Biochemist: The surface this minibinder covers is a mostly helical patch on a four helix bundle protein, where leucines and tyrosines lie among glutamates.

The target is: MEHKGYKKLRVWEEAHKLVLLVYKETKGFPREELFGLTSQLRRAVISVPANIVEGQVKNSRRSFIQFLNIANGSLVEVEYYLELAKELNFLTEKQFKKLDEQRIVVGGLLNGLIKFLRKP

The starting binder, 83 residues long, is: SWAPFAKALERHPTLDLILAIAHYATKAAQEADTEEAKQGLREFQPILEKYLDRKLESTTDPGDRARLERAQRRLRKAIREMN

Structure prediction before any mutation:
């Protein structure tokens, strides 16, 4: 966990990177998905860093954990939508791997932070 | 249209794909605001449930079974509330 005098957490930085990667790699999705799968994937991935920031500014550990759990739920949605995009051939294997590897990095950092905050 | 999703299930009905499509369909049901969108989901639901049921029959891991059952319950609830 980053020190309280440090304004950004590593988990936020890696989540932000995932957002940028998702927006980049979804530009090639079929136009008919703009308000379907593309929209849902982009919404889910934006929610990850948004909930990290929301939890970070709360004045309680319990509230922070609650928002981190919401962020983790959004990250699970990202996992589902990336799998769909791969299976529907909207992503190449190389694109999927890049996105999924970054998703895994964010997930590990989220879970580590939640575990740390739950310690007495 | 749900046809690409049905075709993906027909070709490659893995646990992860079934769960992903069930999640997406649940979200689509929660957000459906036209009769066309709602009718597409009503037509797709029995197709998706067929794959959920088949996967449940072949899945023995309790965790994986719980994930499938939850996905099915959430899908049914979302479509019931859509209607």

How do they meet?

Structural biologist: The binder's second helix lies across the target's Y80, Y81 and L84 and reaches Q40, while its first helix sits by the target's E87 and L88. All the structures and outcomes here are computed, and none is measured. Each candidate is compared with the working design, the best one so far.

Biochemist: What happens with Y24->R/E31->Q, in the binder's second helix?

Structural biologist: Predicted binding is weaker. Y24 rests against the target's G36, L37, Q40, Y81 and L84 and hydrogen-bonds to the L37 backbone, while E31 hydrogen-bonds to target Q40. The candidate cannot be placed reliably. Arginine may be a poor substitute for a ring in that partly nonpolar site, but the two swaps aren't separated.

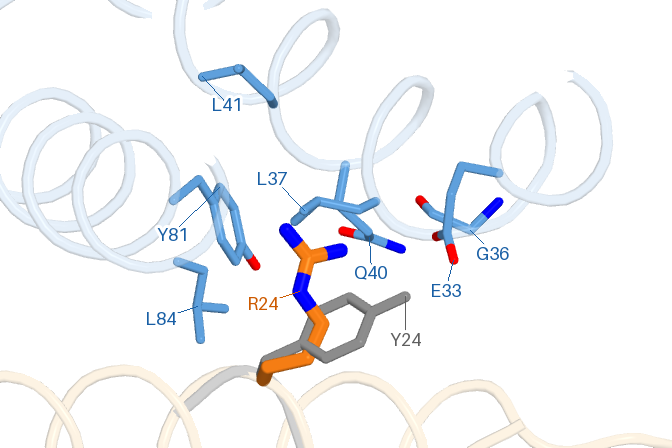
Y24->R on the earlier pose, with the old side chain gray, the new one orange, and target residues including L37, Q40 and Y81 blue. Dashes in these pictures mark polar contacts in a single prediction; a bond that most other predictions lack is treated as absent in the text.

Biochemist: And R11->Y/A20->I?

Structural biologist: That comes out behind in the prediction. R11, in the first helix, hydrogen-bonds to the backbone of target E87, and A20, in the second, sits against target Y80 and L84. The new contacts are uncertain. Isoleucine might crowd the space alanine fits, or the arginine's bond might be missed.

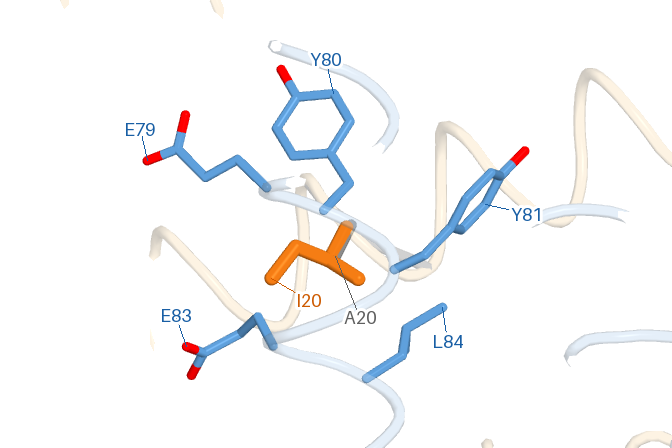
A20->I on the earlier pose, near target Y80 and L84.

Biochemist: What about A8->N, in the first helix?

Structural biologist: It is predicted to be harmful. A8 only grazes the target's E87 and L88, and no dependable arrangement emerges with asparagine, so contacts explain little. Asparagine's lower tendency to form helices could contribute.

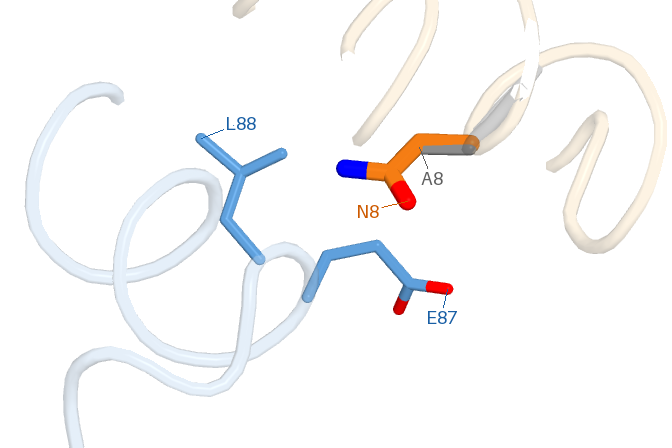
A8->N on the earlier pose, beside target E87 and L88.

Biochemist: How does F5->Y/D16->T fare?

Structural biologist: Predicted binding is stronger, and both swaps enter the working design. In the first helix, Y5 keeps phenylalanine's packing against target L84 and L88 and adds a hydrogen bond to target E33. In the second, D16 has no lasting contact, whereas T16 touches target E83. Either the added hydroxyl on the ring or the removal of a negative charge near a glutamate could account for the gain.

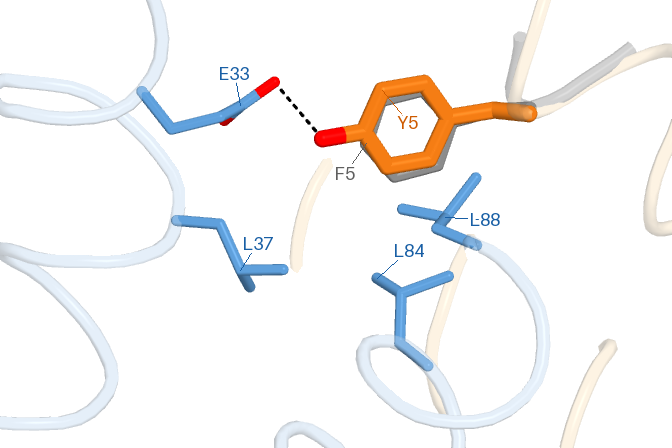
F5->Y with target E33, L37, L84 and L88.

Biochemist: What does H23->F do in the second helix?

Structural biologist: It is computed to be unfavorable. Both rings lie against the target's E77, Y80 and Y81, but only histidine hydrogen-bonds to E77. That suggests the site rewards a polar group as well as a flat shape.

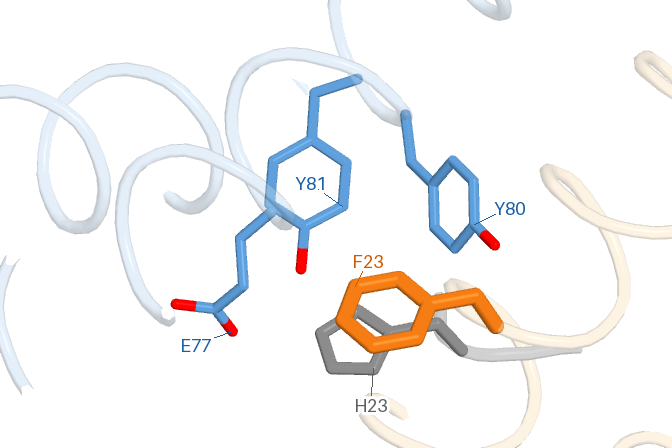
H23->F among target E77, Y80 and Y81.

Biochemist: Suppose the swaps are A8->L/K27->E.

Structural biologist: The candidate falls far behind in the prediction, with no trustworthy placement. In the working design, A8 brushes target E87 and L88, and K27, in the second helix, brushes target Q40, E77 and Y81. A glutamate might be repelled by E77, and leucine might be too bulky, but neither is tested alone.

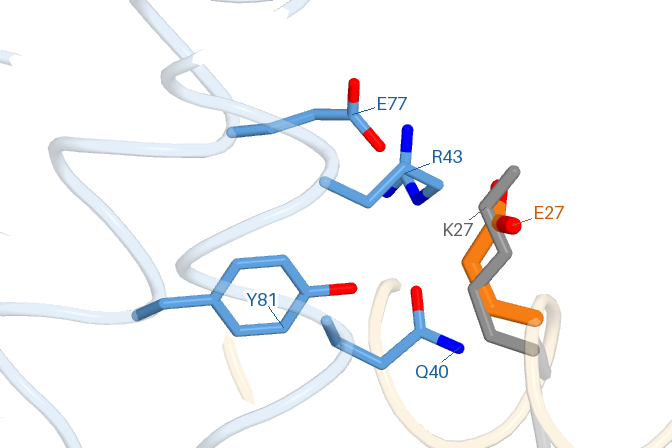
K27->E near target Q40, R43, E77 and Y81.

Biochemist: And L17->D, in the second helix?

Structural biologist: Predicted binding is much weaker. L17 leans on the target's L84 and E87, and with aspartate the binder's position is unresolved. The likely cost is trading a nonpolar contact for a negative charge beside a glutamate.

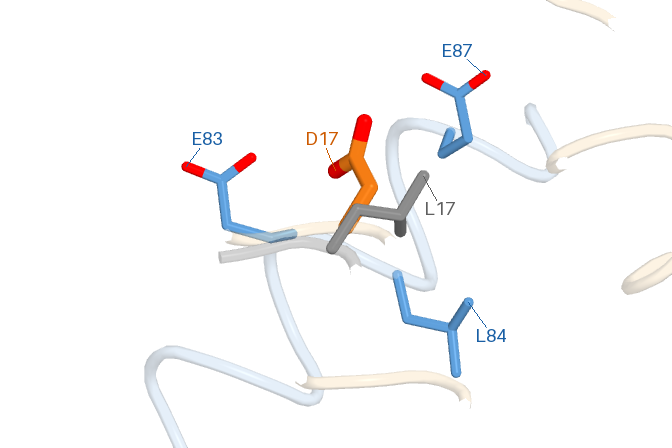
L17->D beside target E83, L84 and E87.

Biochemist: What comes of I21->T, a turn further along?

Structural biologist: It comes out far ahead in the prediction and is carried forward. I21 presses against target L84, whereas T21 hardly reaches it, and the binder's A20 regains the L84 contact it has in the starting design. Perhaps the smaller side chain lets the helix settle better, though these contacts don't fully explain so large a gain.

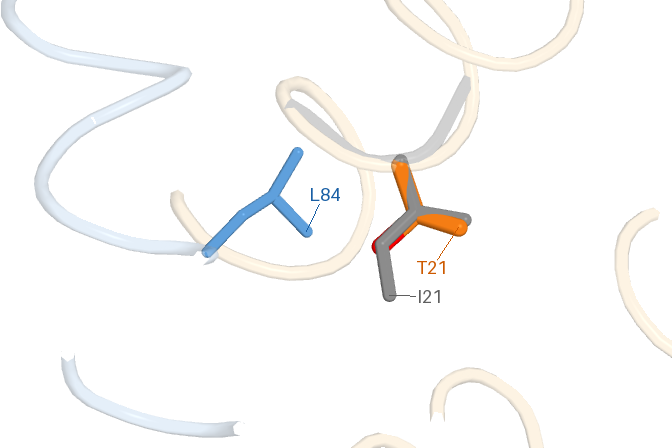
I21->T next to target L84.

Biochemist: How about H12->K, in the loop between those helices?

Structural biologist: That is predicted to be helpful, so it joins the working design. H12 touches target E87 and hydrogen-bonds to it. K12 keeps the packing and forms a salt bridge, a pairing of opposite charges. It also approaches the target's positive K86, but the attraction apparently outweighs that repulsion.

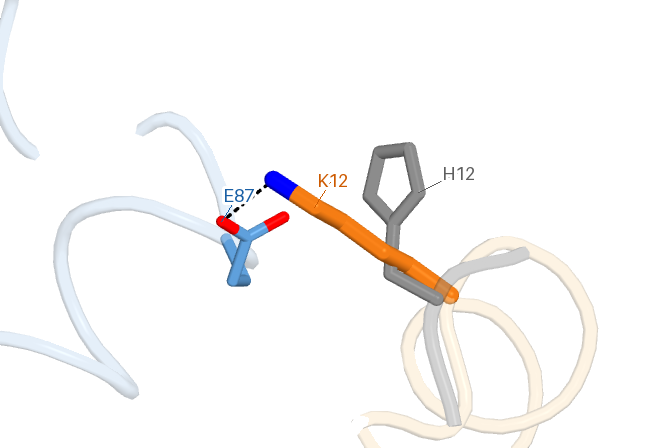
H12->K with target E87.

Biochemist: What about the same swap elsewhere, H23->K?

Structural biologist: Here predicted binding is much weaker. In this working design, H23 hydrogen-bonds to target E77 and Y81 and nestles against both, as well as Y80. Lysine still touches E77 and Y80 but loses the hydrogen bonds and the Y81 packing. A flexible chain seems unable to stand in for the compact polar ring.

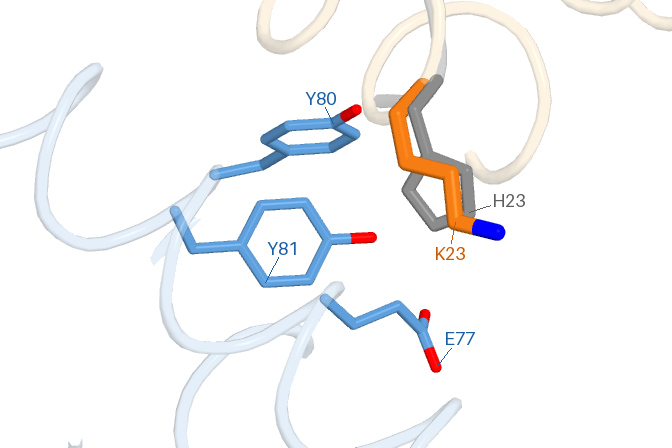
H23->K among target E77, Y80 and Y81.

Biochemist: And Y24->I?

Structural biologist: It is computed to be strongly unfavorable. Isoleucine retains contact with target L37 and Q40 but gives up G36, Y81, L84 and the backbone hydrogen bond. Other binder residues shift too: H23 loses its packing on target E77 and Y80, and K27 its salt bridge to E77, while T16 picks up target Y80 and K27 target Q40. The tyrosine's reach probably helps seat the whole helix.

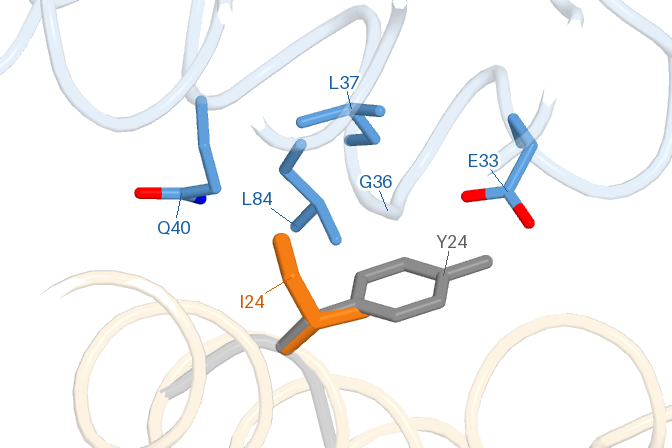
Y24->I with the old binder laid onto the new pose, near target G36, L37, Q40 and L84.

Biochemist: Where does T21->I/E31->K land?

Structural biologist: Far behind in the prediction. I21 is back against target L84. E31's hydrogen bond to target Q40 and salt bridge to R43 disappear, with K31 merely skimming target F35 and Q40, and the binder's K27 loses its bridge to target E77. Both swaps are suspect, since one undoes a favorable change and the other puts a positive charge near an arginine.

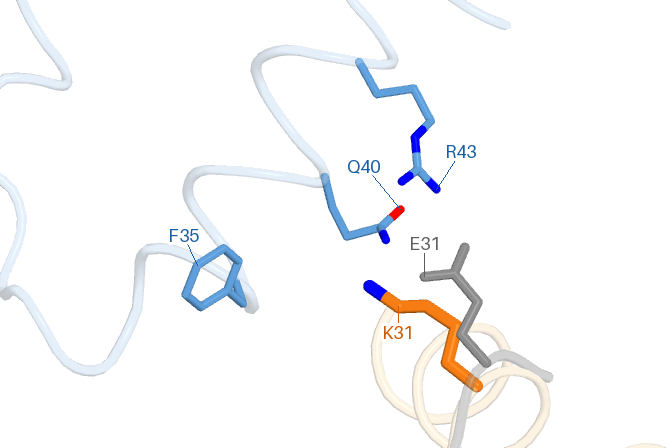
E31->K near target F35, Q40 and R43.

Biochemist: What is the result for Y5->W/K12->Y?

Structural biologist: The pair is predicted to be very harmful, and the model finds no convincing way to seat the binder. Tryptophan may be too large for Y5's place by target E33, L84 and L88, and tyrosine cannot reproduce K12's salt bridge to target E87. How the cost divides is unknown.

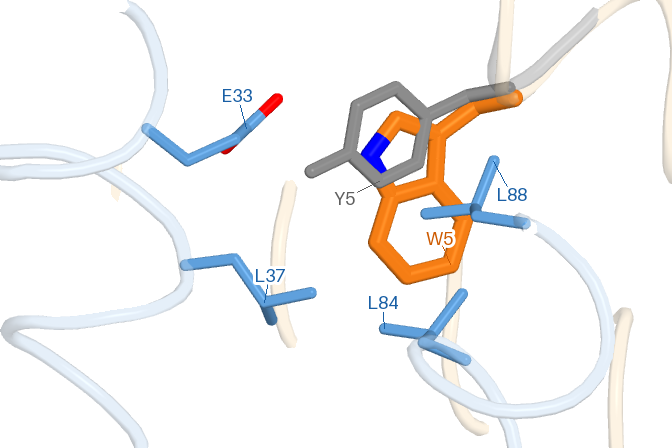
Y5->W on the earlier pose, with target E33, L37, L84 and L88.

Biochemist: And for A20->F/K27->Y?

Structural biologist: Predicted binding is again much weaker, with the geometry left in doubt. A20 fits against target Y80 and L84, where a ring might not have room, and replacing K27 removes the charge that pairs with target E77. Both candidates that enlarge A20 lose ground, though each carries another swap.

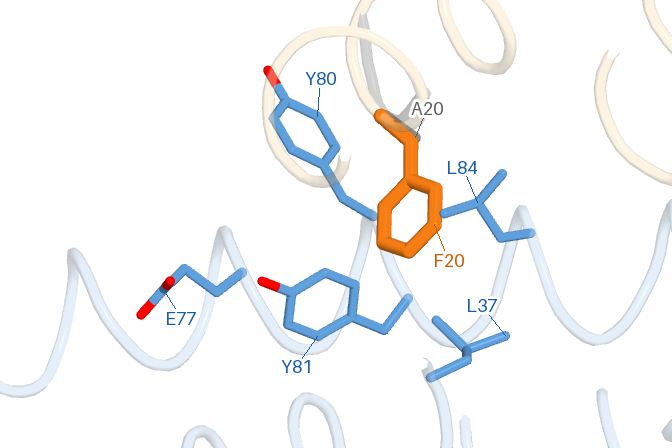
A20->F on the earlier pose, near target Y80, Y81 and L84.

Biochemist: How does L19->F/E31->D, in the second helix, compare?

Structural biologist: It comes out behind in the prediction. F19 meets target Y80 as leucine does, and D31 keeps glutamate's links to target Q40 and R43. The losses lie elsewhere: binder L17 leaves target L84, and binder H23 loses its hydrogen bond to target Y81. The shorter acid might tug the helix out of position, but the new ring could also contribute.

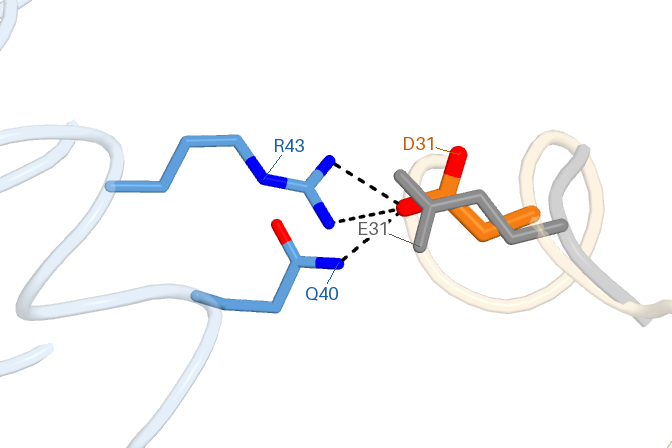
E31->D with target Q40 and R43.

Biochemist: What about L17->R?

Structural biologist: That is computed to be highly unfavorable. Arginine packs against the target's E83 and E87 and forms salt bridges with both, but leucine's contact with L84 goes. The binder's K12 also loses its packing and bridge to E87, while moving away from target K86. The arginine may be displacing a useful partner, so new salt bridges need not mean a net gain.

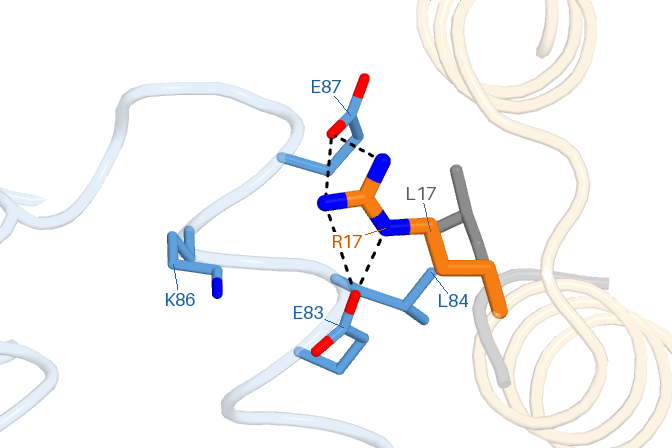
L17->R among target E83, L84, K86 and E87.

Biochemist: And T16->L/L19->F?

Structural biologist: Predicted binding is stronger, and both swaps are kept. T16 touches only target E83, whereas L16 spreads across E79, Y80 and E83. F19 stays on target Y80, although binder L17 slips off target L84. Leucine plausibly covers more of the tyrosine ring and the glutamates' carbon chains. F19 appears in both a losing and a winning pair, so its own effect is unsettled.

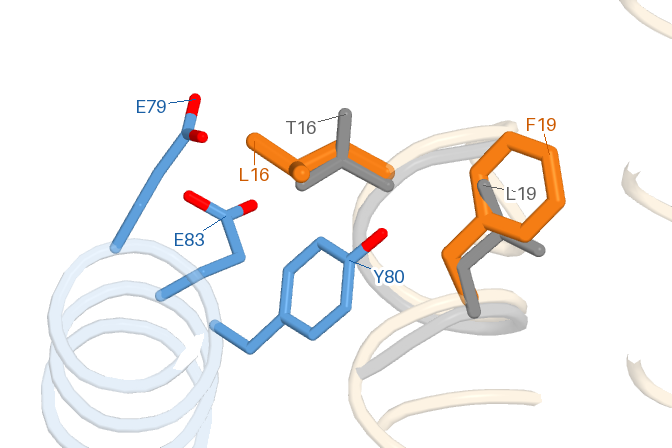
T16->L/L19->F with target E79, Y80 and E83.

Biochemist: What happens with H23->R?

Structural biologist: It is predicted to be harmful. Arginine makes a salt bridge to target E77 in place of histidine's hydrogen bond and still touches Y80, but no longer packs against E77 or Y81. Together with phenylalanine and lysine, this suggests that histidine's mix of fit and hydrogen bonding matters more than a ring or a charge alone.

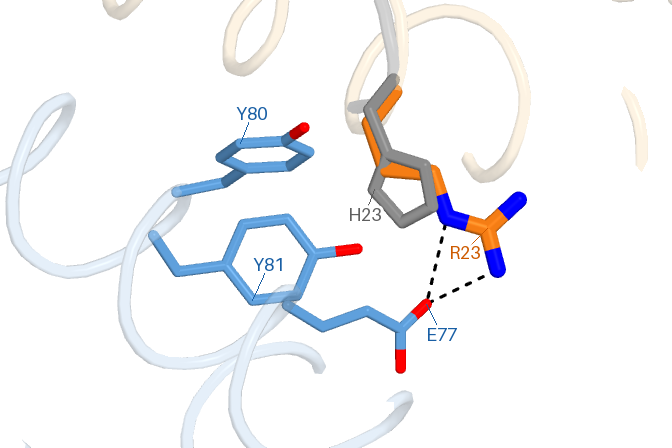
H23->R among target E77, Y80 and Y81.

Biochemist: And with Y5->M?

Structural biologist: Predicted binding is much weaker. Methionine holds on to target L88 but loses L84 and the hydrogen bond to E33. Tyrosine's rigid ring and hydroxyl appear to span this patch in a way that a flexible nonpolar chain cannot.

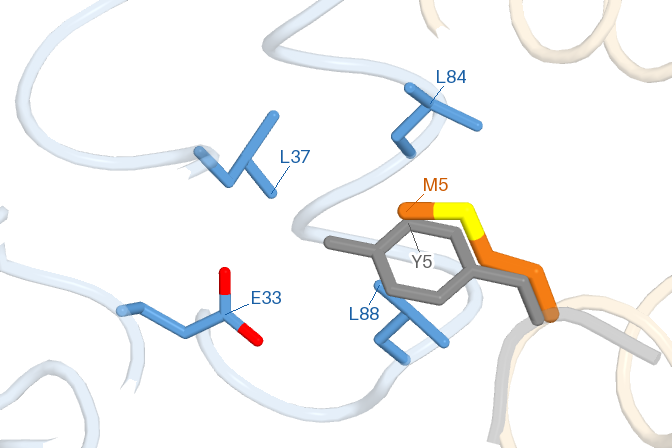
Y5->M with target E33, L37, L84 and L88.

Biochemist: Which design is best overall, then?

Structural biologist: The one carrying F5->Y/H12->K/D16->L/L19->F/I21->T, with position 16 passing through threonine. It comes out far ahead of the start in the prediction, and its interface is modelled with confidence.

Its sequence is: SWAPYAKALERKPTLLLIFATAHYATKAAQEADTEEAKQGLREFQPILEKYLDRKLESTTDPGDRARLERAQRRLRKAIREMN

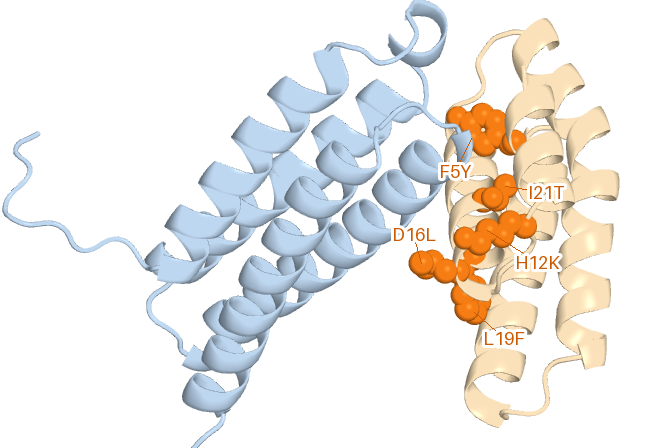
The whole final complex, with the target pale blue, the binder pale orange, and side chains that differ from the start as orange spheres.

Biochemist: So what does this target want from a binder?

Structural biologist: The predictions favor rings that both pack and hydrogen-bond. The binder's Y5 spans target E33, L84 and L88, its H23 sits among target E77, Y80 and Y81, and its Y24 reaches from the target's L37 backbone to Y81 and L84.

Around those rings, they favor nonpolar side chains at binder positions 16, 17 and 19, threonine over isoleucine at 21, and probably something small at 20. The favored charges each have a partner: binder K12 with target E87, K27 with target E77, and E31 with target R43, though the evidence for the latter two comes from paired swaps.

They argue against replacing those rings with aliphatic or charged side chains, against dropping the hydrogen bond at 23, and against either charge at 17. Less certainly, they also disfavor bulk at 20, replacing A8, and reversing the charge at 27 or 31.